# Mutating a minibinder against a SnoaL-like domain-containing protein

The target was a SnoaL-like domain-containing protein from Actinomycetes.

Target sequence: MSTVERFRAAVEARDLAAFDELFSPDVRFFSPVKFTPFTGASAVRGLLAVLLRTFEEFQYVGQLAGEAAIDAGRQTESHLLIFRATVRGRQIHGIDLLQLGADGLVEEFTVMVRPLSAVTTLSEAVLAGLTAAETPQ

Starting minibinder: MSKKERKEKERLAKKIEKALDKQEKKHKEGKYSHVSPSWLKKIRKIIEKFKKTKKASILALEYILGILQ

Structure prediction before any mutation:
């Protein structure tokens, strides 16, 4: 299975361990709520754990593939996974942009969400999830 | 918790407090803030709890800072 097929399957199965083999160690995650990325596979896995618990009725409804520049400007294999979900009763339209390195690992992962009210609700729900899980690791 | 990790958490908490002050000032002056007053109160409680207990992940602190900027 391709990296993108494995990513999609991991999300649909809510299988956090499967992500451990998909991300570059230096992966950058661009969230819809802040401009600067979260960096590192460990940070991204922690965010995915919260995101998978936060999205309700999550469904991928399509995908596109092509080439596009990463933040640093290099063109790379790029995949858009188009999704629908709800968070606390708010309907969400979203995309997951996965951009792969030469080794086939995800180097950049960007989530974009609309509309503004859904972004706001998502931001609050994710913070609650992050703070509820605060135990010294 | 490592000394490096503690220093990073303290650095983030200071940045968060500055960002909170900025957004709270906008509200006092009647200016637009993308963060509601009730949300700012919740975030300030979280930071005050962190300062007492030291129980917050770097990920949560980075997320909070991102919301405020």
């Amino acid at each position: 299975m391709s990296t993108v097929e494995r990513f999609r399957a991991a999300v649909e199965a809510r299988d956090l361990a499967a992500f451990d083999e998909l991300f570059s160690p230096d992966v950058r995650f661009f969230s819809p709520v802040k401009f600067t990325p979260f960096t590192g596979a460990s940070a991204v896995r922690g965010l995915l754990a919260v995101l998978l618990r936060t999205f309700e009725e999550f469904q991928y409804v399509g995908q596109l593939a092509g080439e596009a520049a990463i933040d640093a400007g290099r063109q790379t294999e790029s995949h858009l996974l188009i999704f629908r979900a709800t968070v606390r009763g708010r309907q969400i339209h979203g995309i997951d942009l996965l951009q792969l390195g030469a080794d086939g690992l995800v180097e950049e992962f960007t989530v974009m969400v609309r509309p503004l009210s859904a972004v706001t609700t998502l931001s609050e729900a994710v913070l609650a999830g992050l703070t509820a899980a605060e135990t010294p690791q | 918790m490592s000394k490096k990790e503690r220093k990073e958490k303290e650095r983030l908490a200071k940045k968060i407090e500055k960002a909170l002050d900025k957004q709270e000032k906008k509200h006092k002056e009647g200016k637009y803030s993308h963060v509601s007053p009730s949300w700012l109160k919740k975030i300030r409680k979280i930071i005050e709890k962190f300062k007492k207990t030291k129980k917050a992940s770097i990920l949560a602190l980075e997320y909070i800072l991102g919301i405020l900027q």

All structures and binding effects described here, however plausible, were computed rather than measured.

## W39F, I46Q and Y63I

Following W39F, I46Q and Y63I, predicted binding was far weaker than for the starting design, which was retained. Originally, the binder's Trp39 and Ile46, on helix 2, rested against target Leu127, while Tyr63, on helix 3, lay among target Val33, Phe38, Ser123, Val126, Leu127 and Leu130. The variant could not be placed reliably, so lost hydrophobic packing is only a possible explanation.

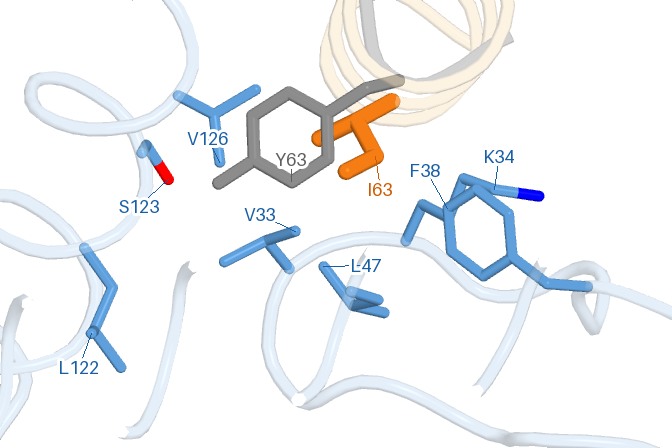
Y63I near target Val33, Phe38 and Val126, with the old side chain gray, the new one orange and target residues blue. Throughout, dashed lines are the polar contacts of just the one model drawn; the text follows the consensus of the predictions, so the two can differ.

## E62H and Y63T

Against the target, the E62H and Y63T form was predicted to perform far worse than the starting design. The binder's Glu62 had only grazed target Lys34 and Phe38, making the well-packed Tyr63 ring the likelier loss. With no dependable model of the complex, that remained an inference, and both mutations were dropped.

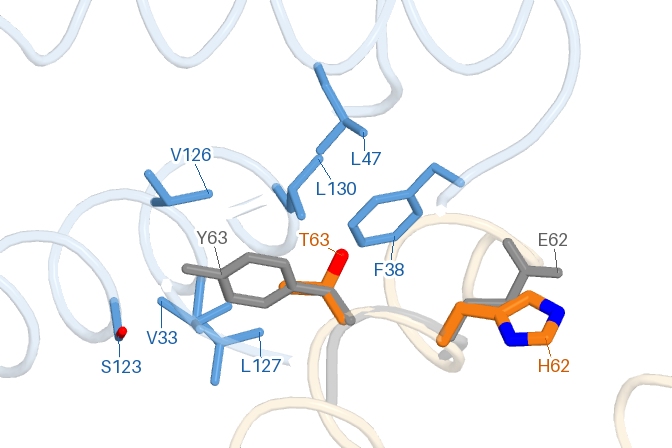
Y63T and E62H beside target Val33, Phe38, Leu127 and Leu130.

## A56L

A56L yielded a tighter predicted binder than the starting design. In a binder loop, Ala56 had scarcely reached target Glu134, whereas leucine lay against both Thr131 and Glu134. The longer side chain probably buried their nonpolar portions, which even polar residues offer for packing. This became the best design so far.

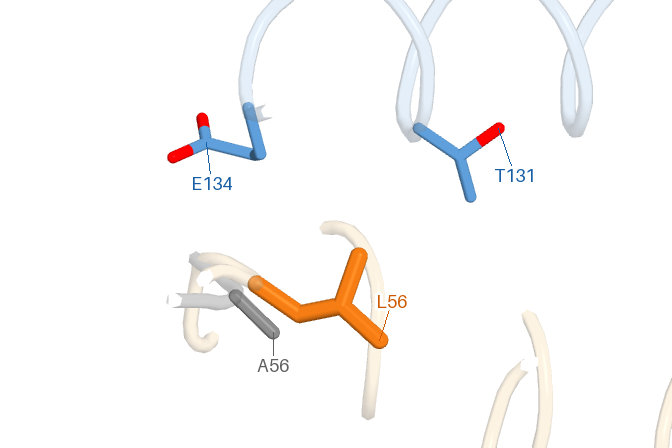
A56L beside target Thr131 and Glu134.

## A19L, W39Y and Y63F

Following A19L, W39Y and Y63F, the complex showed improved predicted binding over the A56L design, and all three were carried forward. The binder's Tyr39 kept tryptophan's contacts with target Glu124 and Leu127, adding packing and hydrogen bonds to Ser123, including its backbone. Binder Phe63 stayed in the hydrophobic patch but gave up tyrosine's hydrogen bond to that backbone. Elsewhere on the binder, Leu19 in helix 1 made no lasting target contact, and Ser57 stopped packing against target Glu134. Tyr39 plausibly helped, but its effect was not isolated.

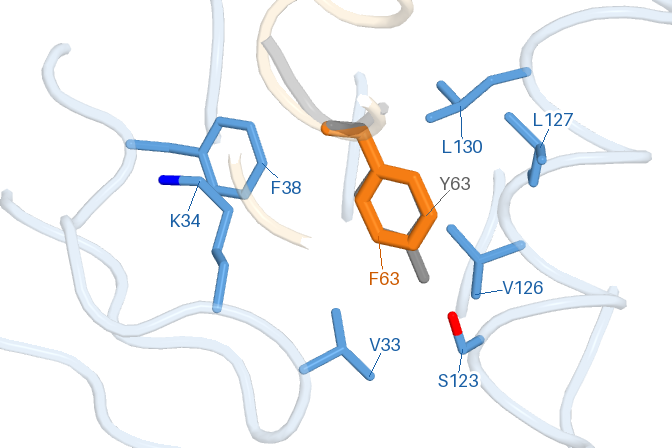
Y63F among target Val33, Phe38, Ser123, Val126, Leu127 and Leu130.

## K41R, K54Q and F63Y

The K41R, K54Q and F63Y form was predicted to perform on a par with the best design so far and was not adopted. Binder positions 41 and 54 had no persistent target contact, while Tyr63 regained its hydrogen bond to the backbone of target Ser123. The ring therefore seemed to matter more than the hydroxyl.

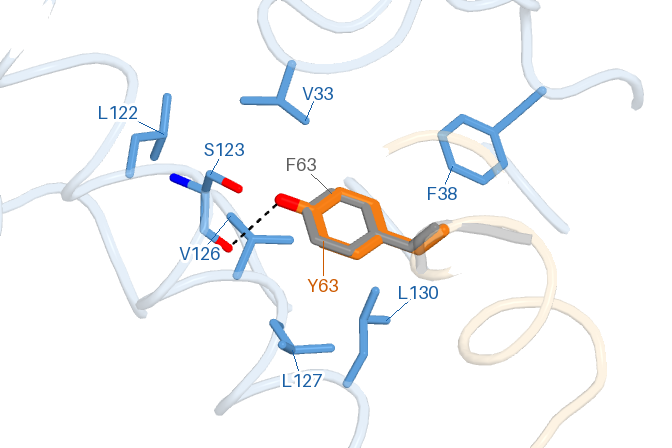
F63Y with target Phe38, Ser123 and Val126.

## Y39T and L56Y

Y39T and L56Y yielded a looser predicted binder than the best design so far. The binder's short Thr39 lost the interactions with target Ser123 and Leu127 and only brushed Glu124. Binder Tyr56 kept leucine's partners, and Ile67 gained contact with target Leu127, so position 39 was the likelier cause.

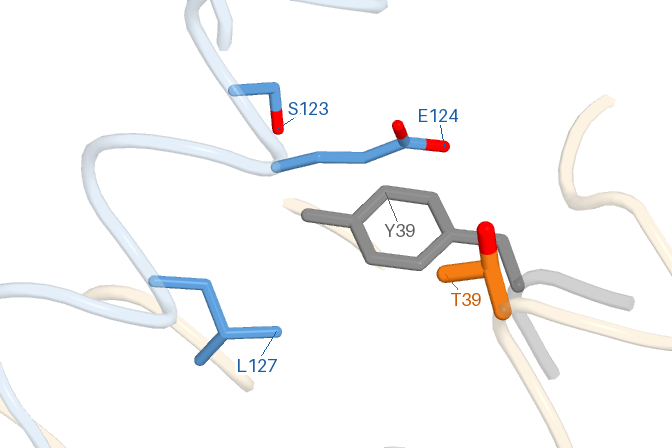
Y39T opposite target Ser123, Glu124 and Leu127.

## L59F and E62K

Following L59F and E62K, predicted binding fell far below that of the best design so far. On binder helix 3, Leu59 had nestled against target Phe38, Gly46, Leu47 and Leu130. Phenylalanine traded Gly46 for Ala43, and binder Phe63 lost its packing against target Ser123. The bulkier ring may have fitted poorly, or binder Lys62 may have been repelled by target Lys34.

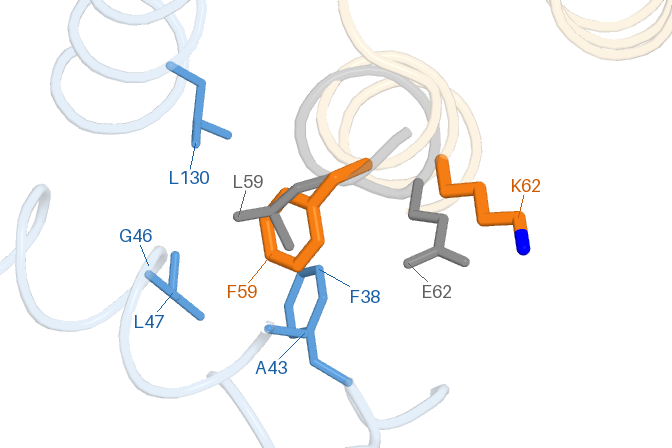
L59F and E62K near target Phe38, Ala43, Gly46 and Leu47.

## Y39T and F63N

The Y39T and F63N form was predicted to bind worse than the best design so far. Binder Thr39 again lacked the hydrogen bonds to target Ser123, and the small, polar Asn63 retained only target Phe38 and Leu130. New contacts from binder Lys55 to target Pro136, and from binder Ser57 to target Glu134, apparently did not compensate.

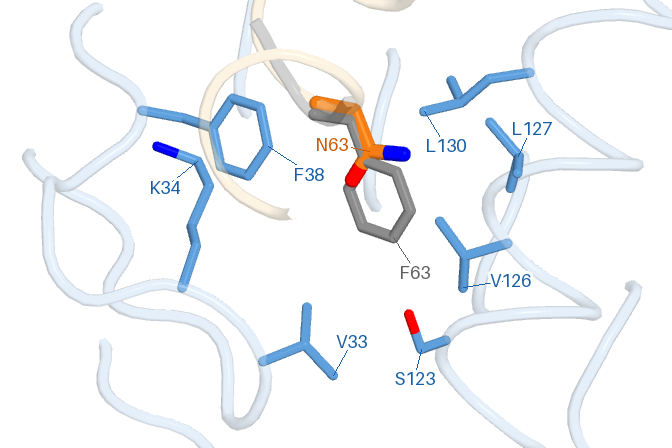
F63N among target Val33, Phe38, Leu127 and Leu130.

## L59R

L59R yielded a far looser predicted binder than the best design so far. Arginine still met target Gly46, Leu47 and Leu130 but lost Phe38, and binder Phe63 no longer lay against target Ser123. Burying a charge in this nonpolar site was probably costly.

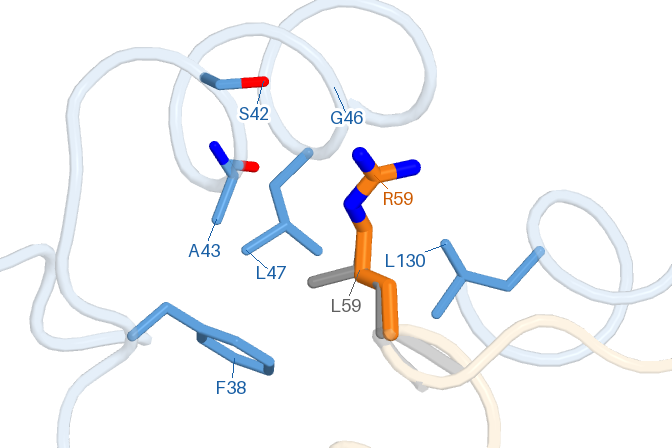
L59R beside target Phe38, Gly46, Leu47 and Leu130.

## E62D

Following E62D, predicted binding was essentially unchanged, and the best design so far kept Glu62. Aspartate formed a salt bridge with target Lys34, which glutamate had only skimmed. Such pairs must compete with water, which may explain why the new interaction brought no clear benefit.

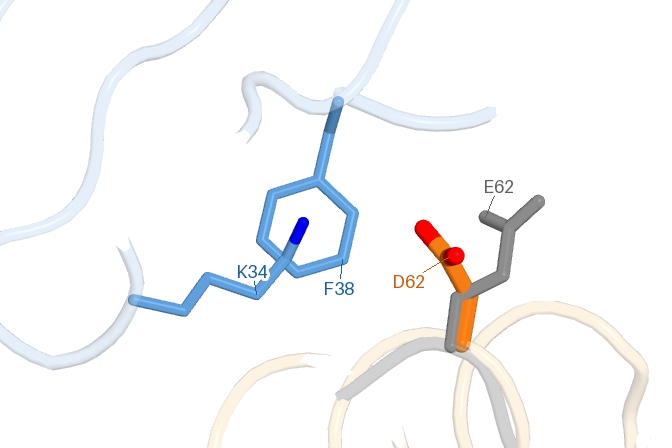
E62D with target Lys34 and Phe38.

## F63G

The F63G form performed far worse in the predictions than the best design so far. Glycine lost all of the ring's packing, leaving only faint contact with target Lys34 and Phe38. This single mutation isolated the importance of binder position 63, probably for filling the hydrophobic patch, although glycine can also destabilize a helix.

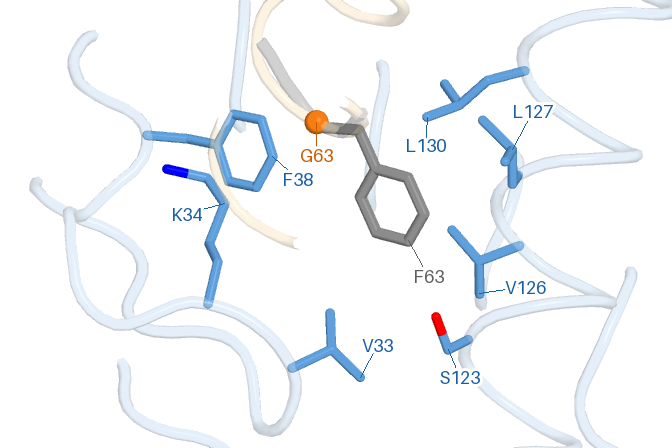
F63G amid target Val33, Lys34, Phe38 and Leu127.

## I43L, L56H and E62A

Together, I43L, L56H and E62A yielded a far looser predicted binder than the best design so far. Binder His56 kept target Thr131 but lost Glu134, while binder positions 43 and 62 remained at the margin of the interface. These modest contact changes did not explain so large a drop.

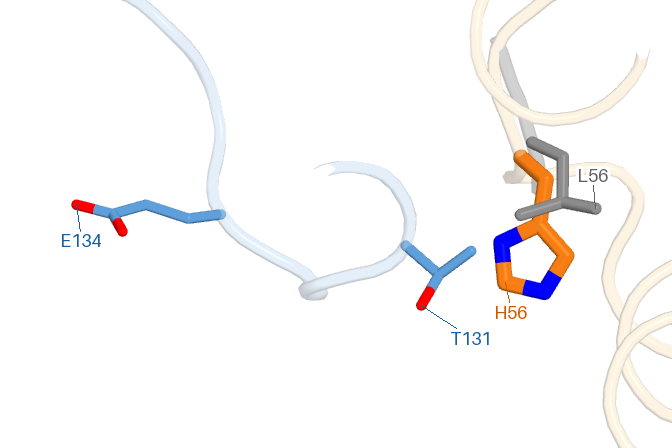
L56H beside target Thr131 and Glu134.

## Y39W, E62T and F63L

Following Y39W, E62T and F63L, predicted binding was severely impaired relative to the best design so far, and no trustworthy bound arrangement emerged. Binder Trp39 had been compatible with the starting interface and Glu62 was peripheral, so suspicion fell on losing the aromatic ring at position 63.

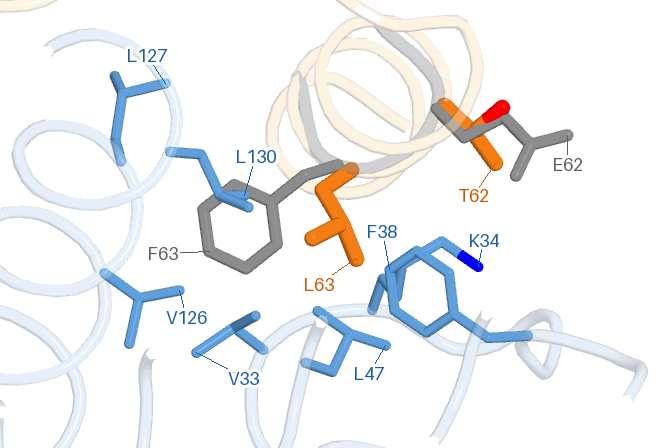
F63L and E62T, overlaid on the earlier design's pose, near target Val33, Lys34 and Phe38.

## I46L and K49N

The I46L and K49N form was predicted to match the best design so far and was not kept. On binder helix 2, Leu46 met target Leu127 and Thr131 as isoleucine had, suggesting that either aliphatic shape sufficed. Neither residue at binder position 49 steadily engaged the target.

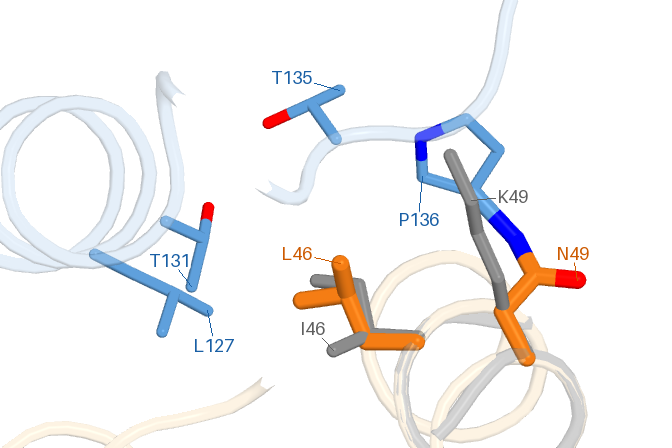
I46L and K49N with target Leu127, Thr131 and Thr135.

## K55Y, A60V and I67F

K55Y, A60V and I67F yielded a far looser predicted binder than the best design so far. Each new binder side chain gained packing: Tyr55 against target Glu134, Thr135 and Pro136, Val60 against target Leu130 and Glu134, and Phe67 against target Ser123. However, binder Tyr39 lost its hydrogen bonds and packing with that serine. The added bulk may have displaced interactions worth more than those it created.

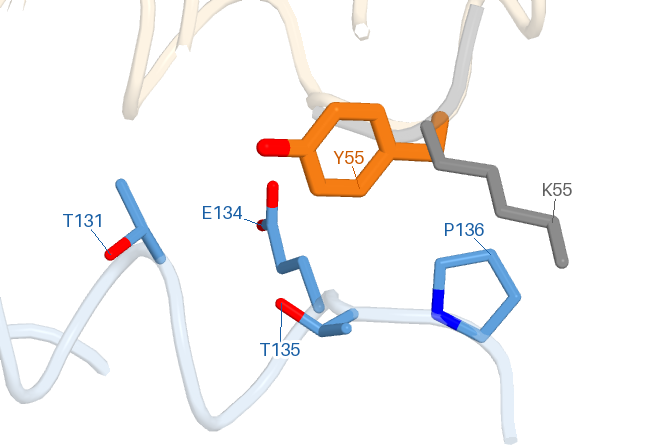
K55Y beside target Glu134, Thr135 and Pro136.

## K49A

Following K49A, the complex showed about the same predicted binding, and the best design so far stood. Neither lysine nor alanine held a stable target contact from this helix 2 position, consistent with the neutral result.

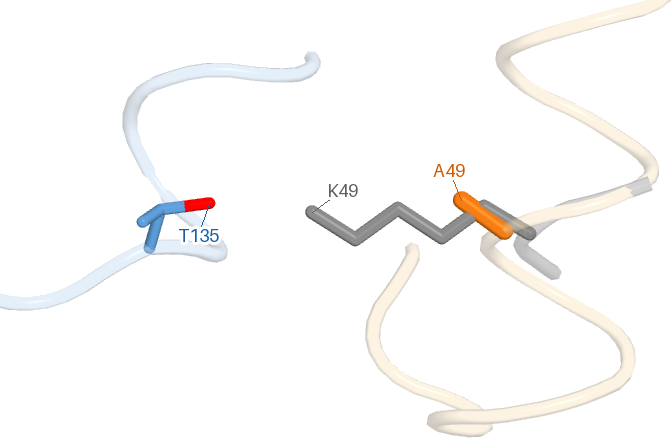
K49A with target Thr135.

## S36P and I67V

The S36P and I67V form was predicted to perform better than the best design so far and replaced it. Pro36, in a binder loop, came into light contact with target Thr120. Binder Val67, like isoleucine, only grazed target Val33, Lys34 and Ser123. These contacts did not explain the gain. Proline may have stiffened the loop, but neither mutation was tested alone.

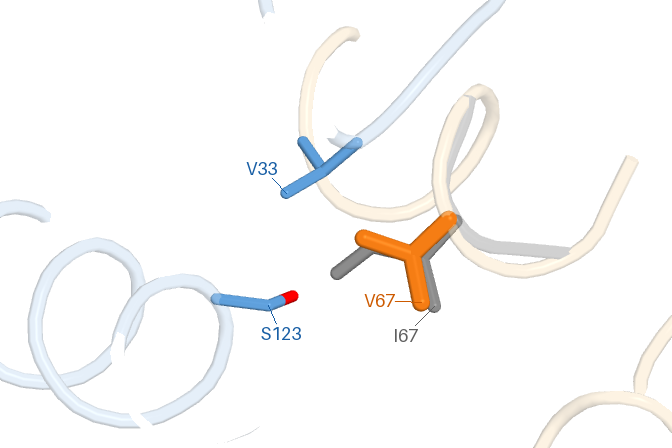
I67V near target Val33 and Ser123.

## L56Q, F63W and I64L

L56Q, F63W and I64L yielded a far looser predicted binder than the best design so far. Binder Trp63 added contact with target Ser31 and a hydrogen bond to the Ser123 backbone, while binder Ala60 and Glu62 settled against target Leu130 and Phe38, respectively. Binder Leu64 still met target Leu127, but binder Gln56 lost target Glu134, and binder Leu59 lost target Leu130. The larger ring may have disturbed neighboring packing, though its role was not isolated.

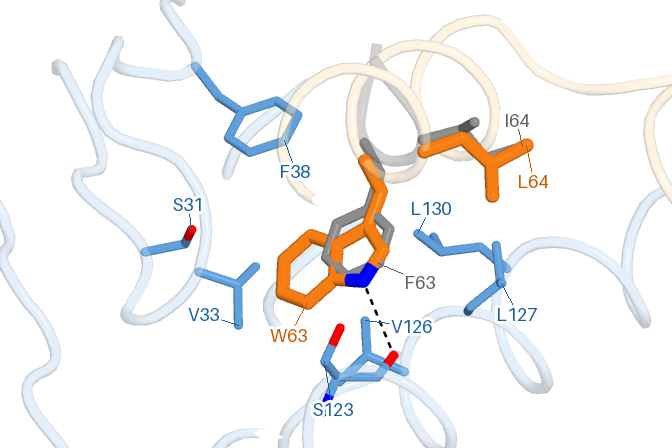
F63W and I64L among target Ser31, Phe38, Ser123, Leu127 and Leu130.

## The final design and what the target wants

The best design overall carried A19L, S36P, W39Y, A56L, Y63F and I67V. It was predicted to bind far better than the starting design, with a confidently modelled interface.

Final sequence: MSKKERKEKERLAKKIEKLLDKQEKKHKEGKYSHVPPSYLKKIRKIIEKFKKTKKLSILALEFILGVLQ

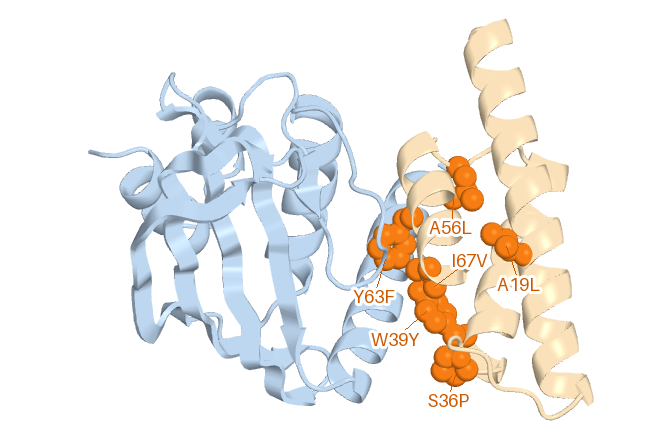
The final complex, with the target pale blue, the binder pale orange and side chains that differ from the start as orange spheres.

The predictions favored a hydrophobic center on binder helix 3: phenylalanine or tyrosine at position 63, between target Val33 and Phe38 and the helix bearing Ser123 to Leu130, and leucine at 59, against target Phe38, Gly46, Leu47 and Leu130. Binder Ile64 and an isoleucine or leucine at 46 covered target Leu127.

Around that center, they favored leucine at binder position 56, against target Thr131 and Glu134, and an aromatic residue at 39, where tyrosine also hydrogen-bonded to target Ser123. Binder Lys42 formed a salt bridge with target Glu124 in the final model, although its contribution was never tested.

The predictions argued most directly against removing the side chain at binder position 63 or placing arginine at 59. Combined mutations also cautioned against nonaromatic residues or tryptophan at 63, phenylalanine at 59, threonine at 39, and added bulk at the rim of the interface. Extra contacts were no guarantee of tighter predicted binding, especially when they came at the expense of the binder's Tyr39, Leu59 or Phe63.